# Mutating a minibinder against a Sphingobium phosphoribosyltransferase domain

The target was a phosphoribosyltransferase domain-containing protein from Sphingobium.

Target sequence: MTGFGIGLGSNVTARPETPLMLAARLMLRAIRAAGYEEGATIVPVPSGTHTRPGSDFVGGRIARVIEIRDPNFASAPLLHFARSVPRTAAGRRRTETALRVNLRASAMIPSKRRVILLDDVMTTGAHLRAAAGFLAERGIRVDDAFVVARQAVNCPENMFNVPVLDL

Starting binder sequence: MELPFEARDPEGRLRDVRADLPGLDEPRALRLEGADRRVVTALDPDAVEDAPPEVRERNRRAIGAFLRALRRAR

All structures and effects on binding described here were predicted by computation, and none was measured.

## 1. L14F+D16K+L32M+L70A

In the starting binder, the first parent, Leu14 and Asp16 grazed target Val12, and Leu32 rested on target Gly125 and Arg129. On the binder's helix, Leu70 sat among target Pro19, Leu20, Ala23, Val58 and Ile62.

The mutations were expected to hurt binding badly and were dropped. No reliable complex emerged. Alanine probably left the hydrophobic pocket around position 70 underfilled, though the other changes may have contributed.

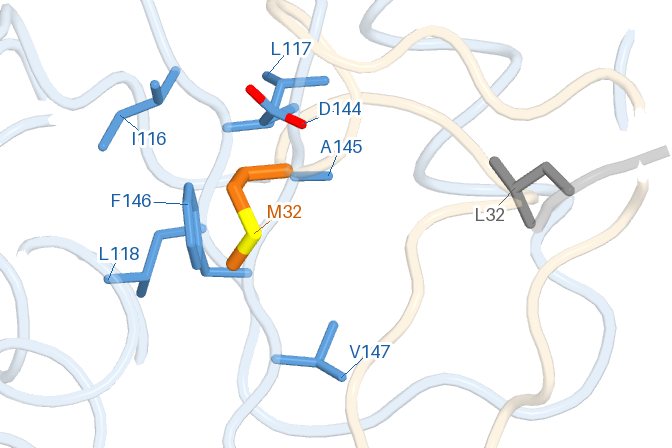
L32M overlaid on the parent's pose, with the old side chain gray, the new one orange and target residues, including Leu118 and Phe146, blue. Only one of the repeated predictions is pictured each time, with dashes for its possible hydrogen bonds; the text follows the consensus of the predictions, so the two can differ.

## 2. L3I+R18K+P27S+I63A

Binder Arg18 formed a salt bridge with target Glu17 and leaned on target Leu22, while binder Pro27 lay against target Ala30. The binder's Leu3 and Ile63 made only glancing contacts.

This set was also expected to hurt greatly, so the parent stayed. In a shifted pose, Ile3 reached target Leu22, but Lys18 lacked the salt bridge and Ser27 only brushed target Ala30. Keeping a positive charge was apparently not enough to preserve the pairing.

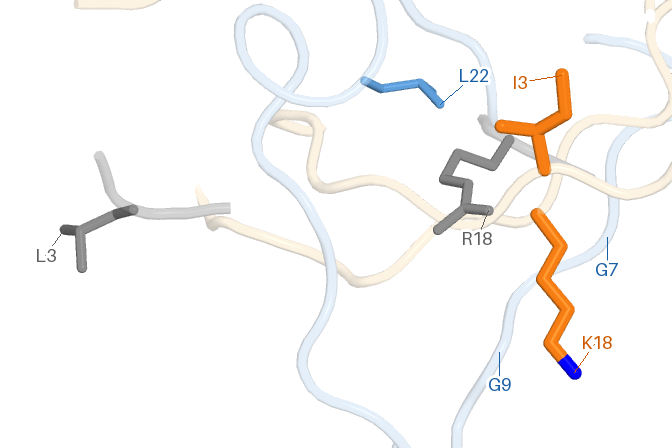
R18K and L3I near target Gly7, Gly9 and Leu22, with the parent overlaid on the new pose.

## 3. V39I+I63N+R68Y

Val39, on the binder's fourth strand, nestled against target Met122, Leu128 and Val147. On the helix, Ile63 skimmed target Ala149 through Gln151, and Arg68 had no lasting contact.

Expected to hurt severely, the mutations were discarded. The binder could not be placed with confidence. Isoleucine's extra carbon may have crowded a snug site, or asparagine, a poor helix former, may have unsettled the helix.

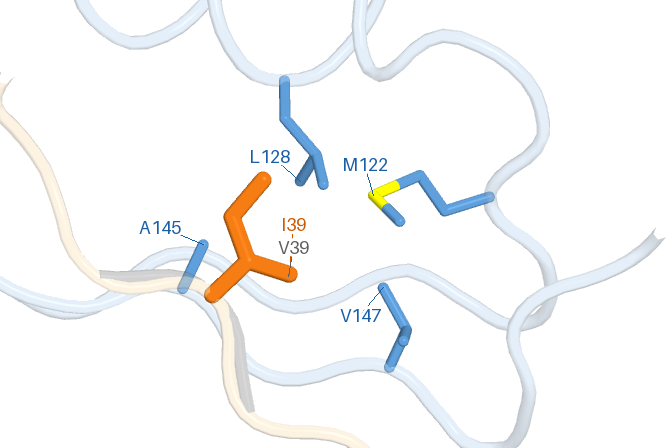
V39I with target Met122, Leu128, Ala145 and Val147.

## 4. L14Y+L32A+L43W+L70I

Binder Leu43 touched target Leu26, Val148 and Ala149 and made backbone hydrogen bonds with target Val148 and Arg150. Of the other binder leucines, Leu14 was peripheral, Leu32 met target Gly125 and Arg129, and Leu70 filled its pocket.

Replacing all four was expected to hurt substantially, and the parent was kept. With no dependable pose, the cause remained uncertain. Tryptophan may have been too bulky, and isoleucine, which branches nearer the backbone than leucine, may have fitted the pocket poorly.

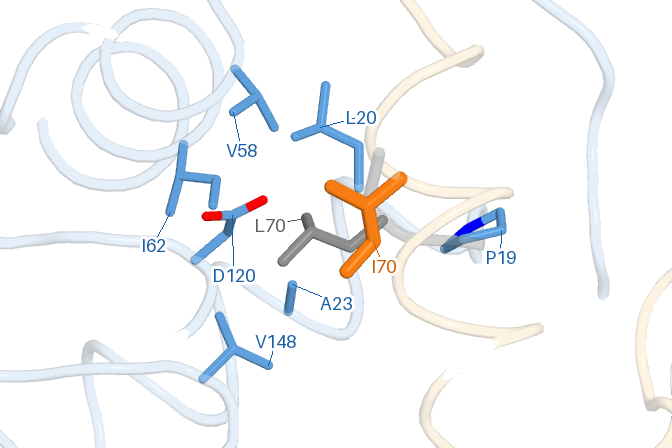
L70I among target Pro19, Leu20, Ala23, Val58 and Ile62.

## 5. P10Y+P27V+R38E+L70I

Binder Arg38 formed a salt bridge with target Asp144, hydrogen-bonded to the backbone of target Ala34 and paired its own backbone with target Asp143 and Ala145. Binder Pro10 made no steady contact, Pro27 touched target Ala30, and Leu70 occupied the pocket.

The combination was expected to hurt heavily and went no further. It gave no trustworthy structure. Glutamate at position 38 would face the negative Asp144, making repulsion a plausible cause, although the recurring L70I was also suspect.

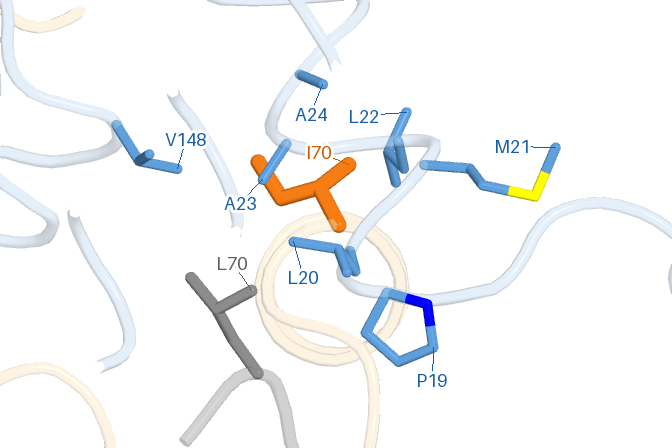
L70I overlaid on the parent's pose, beside target Pro19 through Ala24 and Val148.

## 6. M1I+F5Y+L14Y+R15V

Of these residues on the binder's first two strands, only Phe5 had a firm contact, with target Pro19. Leu14 and Arg15 grazed target Val12, and Met1 had no steady partner.

The mutations were expected to make little difference and were not retained. As the pose moved, Tyr5 lost target Pro19, while Ile1 gained target Leu22 and Leu26. Gains and losses along this edge seemed to cancel.

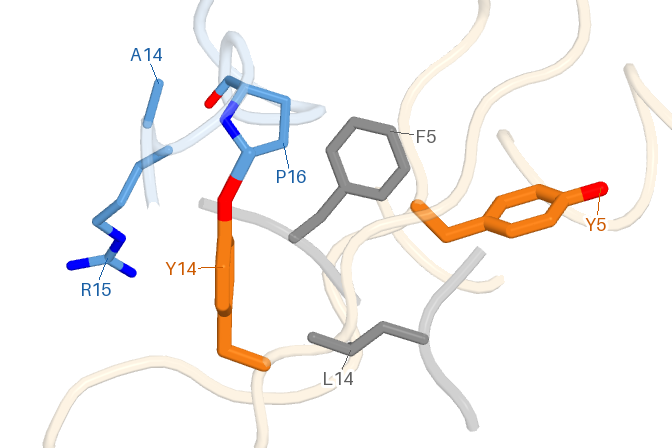
L14Y and F5Y near target Ala14, Arg15 and Pro16, with the parent overlaid on the new pose.

## 7. M1R+R8K+P10K+F66L

Phe66, on the binder's helix, spanned target Pro19, Leu22 and Val148. The other three residues had no stable contacts.

These changes were expected to hurt, leaving the parent in place. Leu66 kept Pro19 and Leu22 but lost Val148, and in the altered pose binder Leu43 lost its backbone bond to target Arg150. The new basic residues found no partners. Leucine was probably too small to bridge the surfaces that the ring had joined.

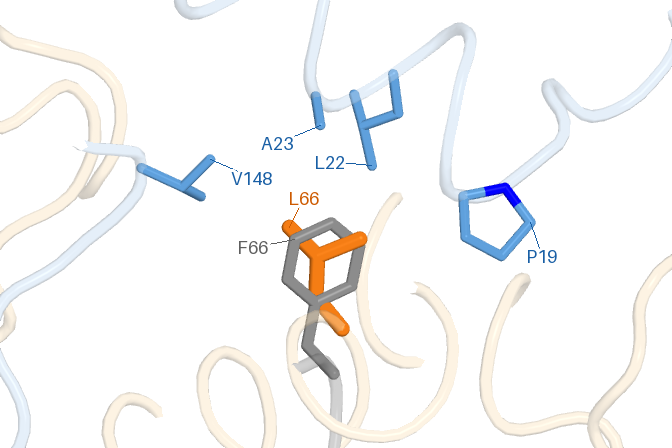
F66L with target Pro19, Leu22, Ala23 and Val148.

## 8. D25N+E26V+L70F

Binder loop residues Asp25 and Glu26 lightly touched target Arg129's distant counterpart, Arg29, while Leu70 lay in the hydrophobic pocket.

The substitutions were expected to hurt sharply and were set aside. No credible pose was found. Phenylalanine may have overfilled the pocket, and removing two acidic side chains may have weakened attraction to Arg29.

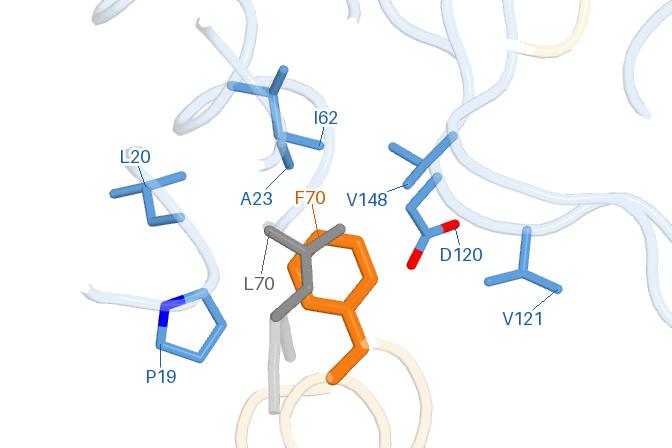
L70F with target Pro19, Leu20, Ala23, Ile62 and Val148.

## 9. P4E+A7G+P10A

Pro4, on the binder's first strand, grazed target Glu17 and Pro19. Neither Ala7 nor Pro10 held a steady contact.

Together the mutations were expected to help, and this design became the parent. The new residues made faint contacts at most, but the pose shifted. Binder Glu6 paired its backbone with target Glu17, Phe5 gained target Leu22, and Asp16 gained target Pro16, although binder Arg18 left Leu22. Proline restricts the backbone and lacks an amide hydrogen, so removing two may have freed the strand to settle against the target.

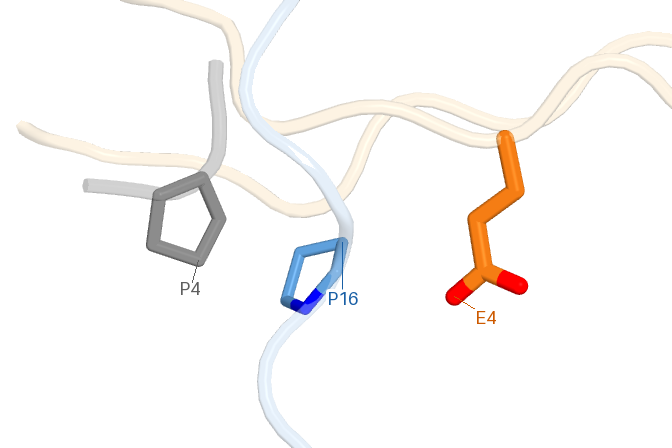
P4E beside target Pro16, with the preceding binder overlaid on the new pose.

## 10. D9L+D25I+R37Y+R61F

In the new parent, the backbone of Asp25 hydrogen-bonded to target Arg29, and Arg37 rested on target Ala132. Binder Asp9 and Arg61 made marginal contacts.

This group was expected to hurt and was not adopted. Tyr37 spread across target Leu128, Ala132, Asp143 and Ala145 and bonded to the backbone of target Arg129. However, Ile25 lost the hydrogen bond, and the repositioned binder gave up Phe5's packing and Glu6's backbone pairing. Those losses probably outweighed the local gain.

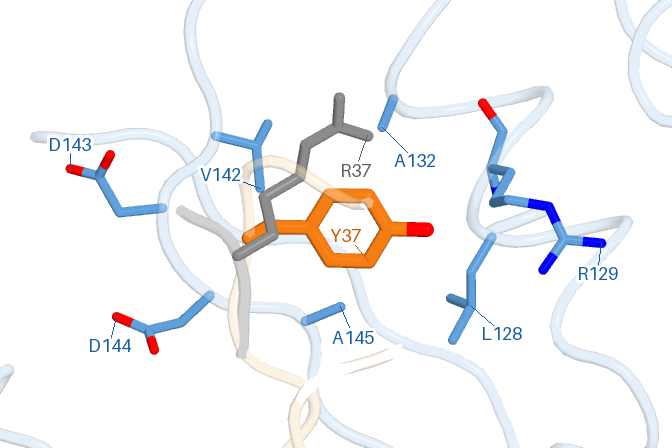
R37Y with target Leu128, Arg129, Ala132 and Val142 through Ala145.

## 11. E6D+V17A+L70A

Binder Glu6 lay against target Pro16 and paired with target Glu17. Binder Val17 had no consistent contact, and Leu70 still filled its pocket.

Shortening all three was expected to hurt badly, so the parent remained. No convincing complex was predicted. As in design 1, a cavity left by Ala70 was a likely contributor, and aspartate and alanine also tend to suit strands less well than the residues they replaced.

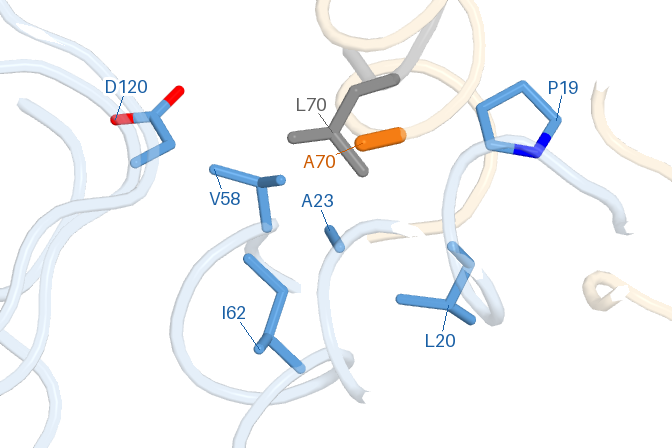
L70A overlaid on the parent's pose, among target Pro19, Leu20, Ala23, Val58 and Ile62.

## 12. D9H+L43R+F66W

Binder Leu43 contacted target Leu26 and Ala149, and Phe66 covered target Pro19, Leu22, Ala23 and Val148. Binder Asp9 only brushed target Asp166.

The trio was expected to hurt greatly and was dropped. Its binding mode was unresolved. Arginine may have brought a charge into nonpolar surroundings, while tryptophan may have exceeded the space available to phenylalanine.

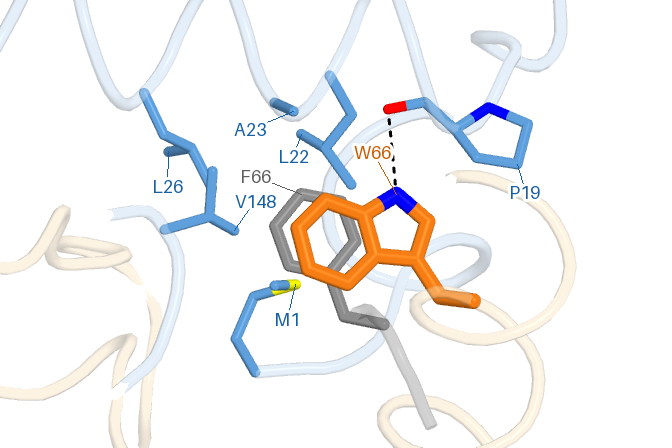
F66W with target Pro19, Leu22, Ala23, Leu26 and Val148.

## 13. A65L+F66N+L67Q

On the binder's helix, Ala65 grazed target Leu167, Phe66 covered its hydrophobic patch, and Leu67 met target Val121, Ala149 and Gln151.

Expected to hurt severely, these mutations were also left behind. No pose could be assigned reliably. Two polar amides on the helix's contact face would be costly to remove from water, which plausibly explained the decline.

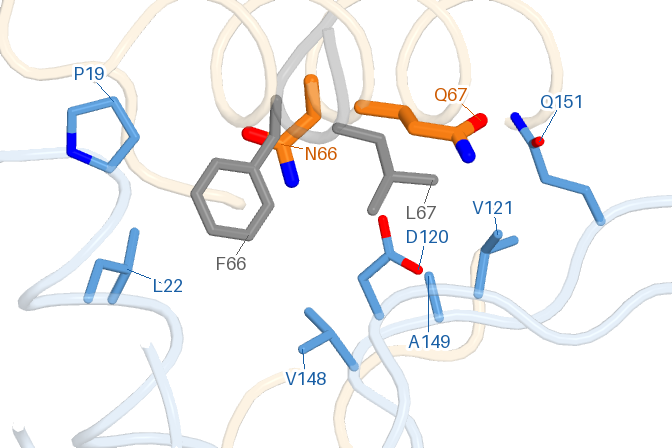
L67Q and F66N overlaid on the parent's pose, near target Pro19, Leu22, Val121, Val148 and Ala149.

## 14. A10E+A42L+D46N+F66R

Binder Ala42 paired its backbone with target Val147 and touched target Val148, and Asp46 formed a salt bridge with target Arg150. Binder Phe66 lay on its patch, while Ala10 had no steady partner.

The set was expected to hurt substantially, and the parent stood. In the shifted complex, Leu42 added target Leu26 and Met27, but Asn46 lost the salt bridge and Arg66 held no stable contact. Losing the aromatic anchor and the charge pair may have masked any benefit from leucine.

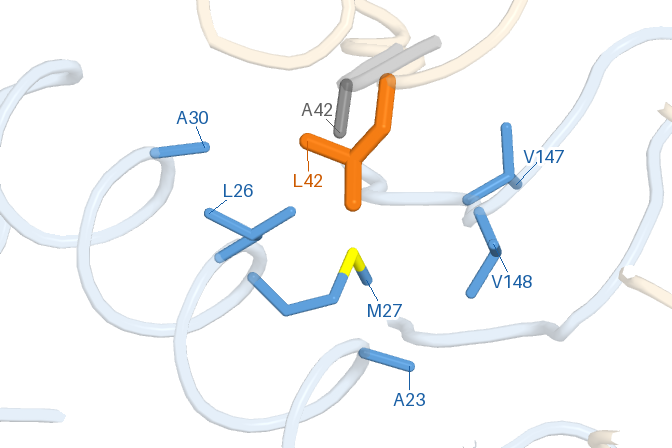
A42L with target Leu26, Met27, Val147 and Val148.

## 15. E4Y+R37L+A42L+A73S

Binder Glu4 skimmed target Pro16, Glu17 and Leu22. Arg37 touched target Ala132, Ala42 adjoined target Val147 and Val148, and the backbone of Ala73 bonded to target Arg61.

These mutations were expected to help and were carried forward as the new parent. Tyr4 settled on target Pro16, Leu37 lay along target Val142 through Ala145, and Leu42 again reached target Leu26 and Met27. Ser73 kept the Arg61 bond, touched target Pro19 and Leu20, and hydrogen-bonded to the Leu20 backbone. The added packing probably outweighed the binder loop's lost contacts with target Arg29 and Ala30, though no single mutation could be credited.

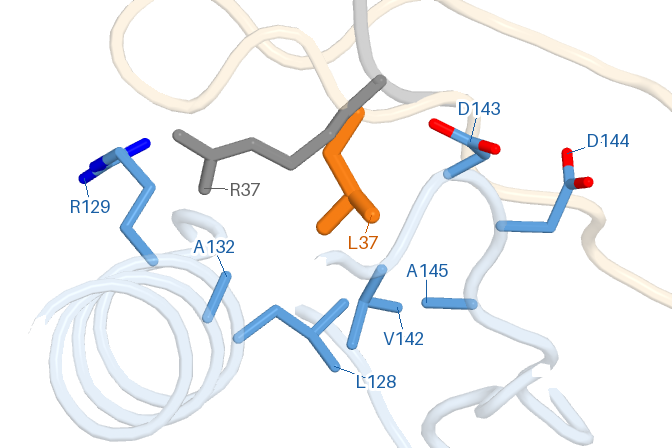
R37L with target Leu128, Ala132 and Val142 through Ala145.

## 16. F5V+E6Y+L32M+R74V

Binder Phe5 touched target Pro19 and Leu22, Glu6 ran along target Pro16 through Thr18, and Leu32 met target Gly125 and Arg129. Binder Arg74 formed a salt bridge with target Asp56 and lay against target Arg61.

The changes were expected to hurt and were not kept. The pose moved, with Val5 meeting target Phe4 and Tyr6 pairing with target Gly5 instead of Glu17. Met32 added target Leu128, but Val74 lost contact. The rearranged first strand and missing salt bridge were the likeliest costs.

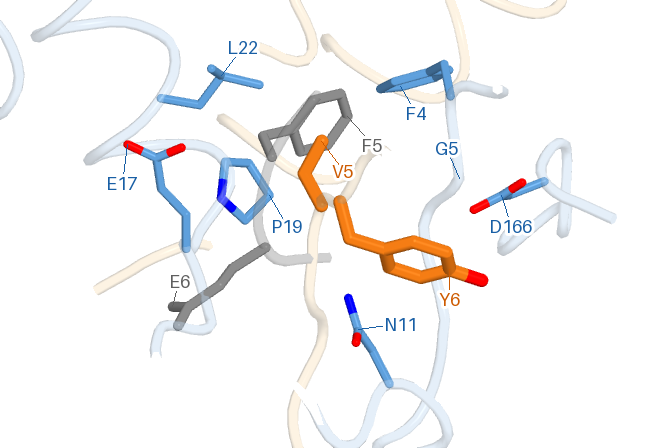
E6Y and F5V near target Phe4, Gly5, Glu17 and Pro19, with the parent overlaid on the new pose.

## What the predictions favor

Design 15 was the best overall, with predicted binding far better than that of the starting binder and a confidently modelled interface. It carried P4Y+A7G+P10A+R37L+A42L+A73S.

Final binder sequence: MELYFEGRDAEGRLRDVRADLPGLDEPRALRLEGADLRVVTLLDPDAVEDAPPEVRERNRRAIGAFLRALRRSR

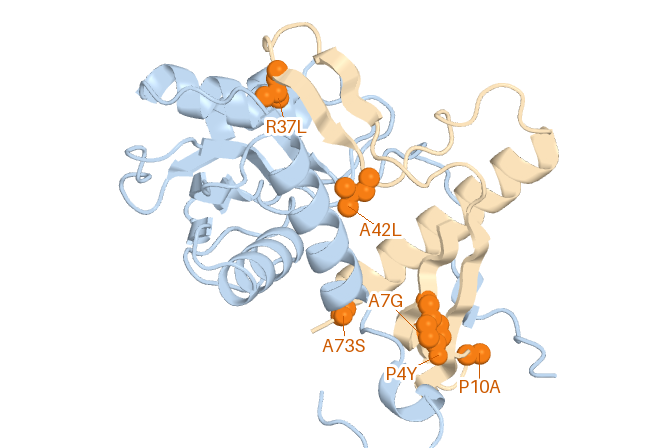
The final complex, with the target pale blue, the binder pale orange and side chains that differ from the start as orange spheres.

The predictions favor a binder whose residues 38 to 43 pair their backbone with target Asp143 through Arg150. Along this segment they favor a compact valine at 39 and leucines at 37, 42 and 43. Complementary charges flank it, with binder Arg38 facing target Asp144, and binder Asp44 and Asp46 facing target Arg150.

They also favor a hydrophobic helix face, with Phe66 bridging target Pro19 and Val148, Leu67 on target Val121, and Leu70 in the pocket lined by target Leu20, Ala23, Val58 and Ile62. At the edges, the preferred binder has a proline-free first strand beside target Pro16 and Glu17, a small hydrogen-bonding side chain at 73 and a positive one at 74.

The changes to avoid are resizing or reshaping the hydrophobic anchors, making them polar and breaking the flanking salt bridges. Every design that altered Phe66 or Leu70 was expected to hurt binding, even with another hydrophobic residue in place, although each carried other mutations too.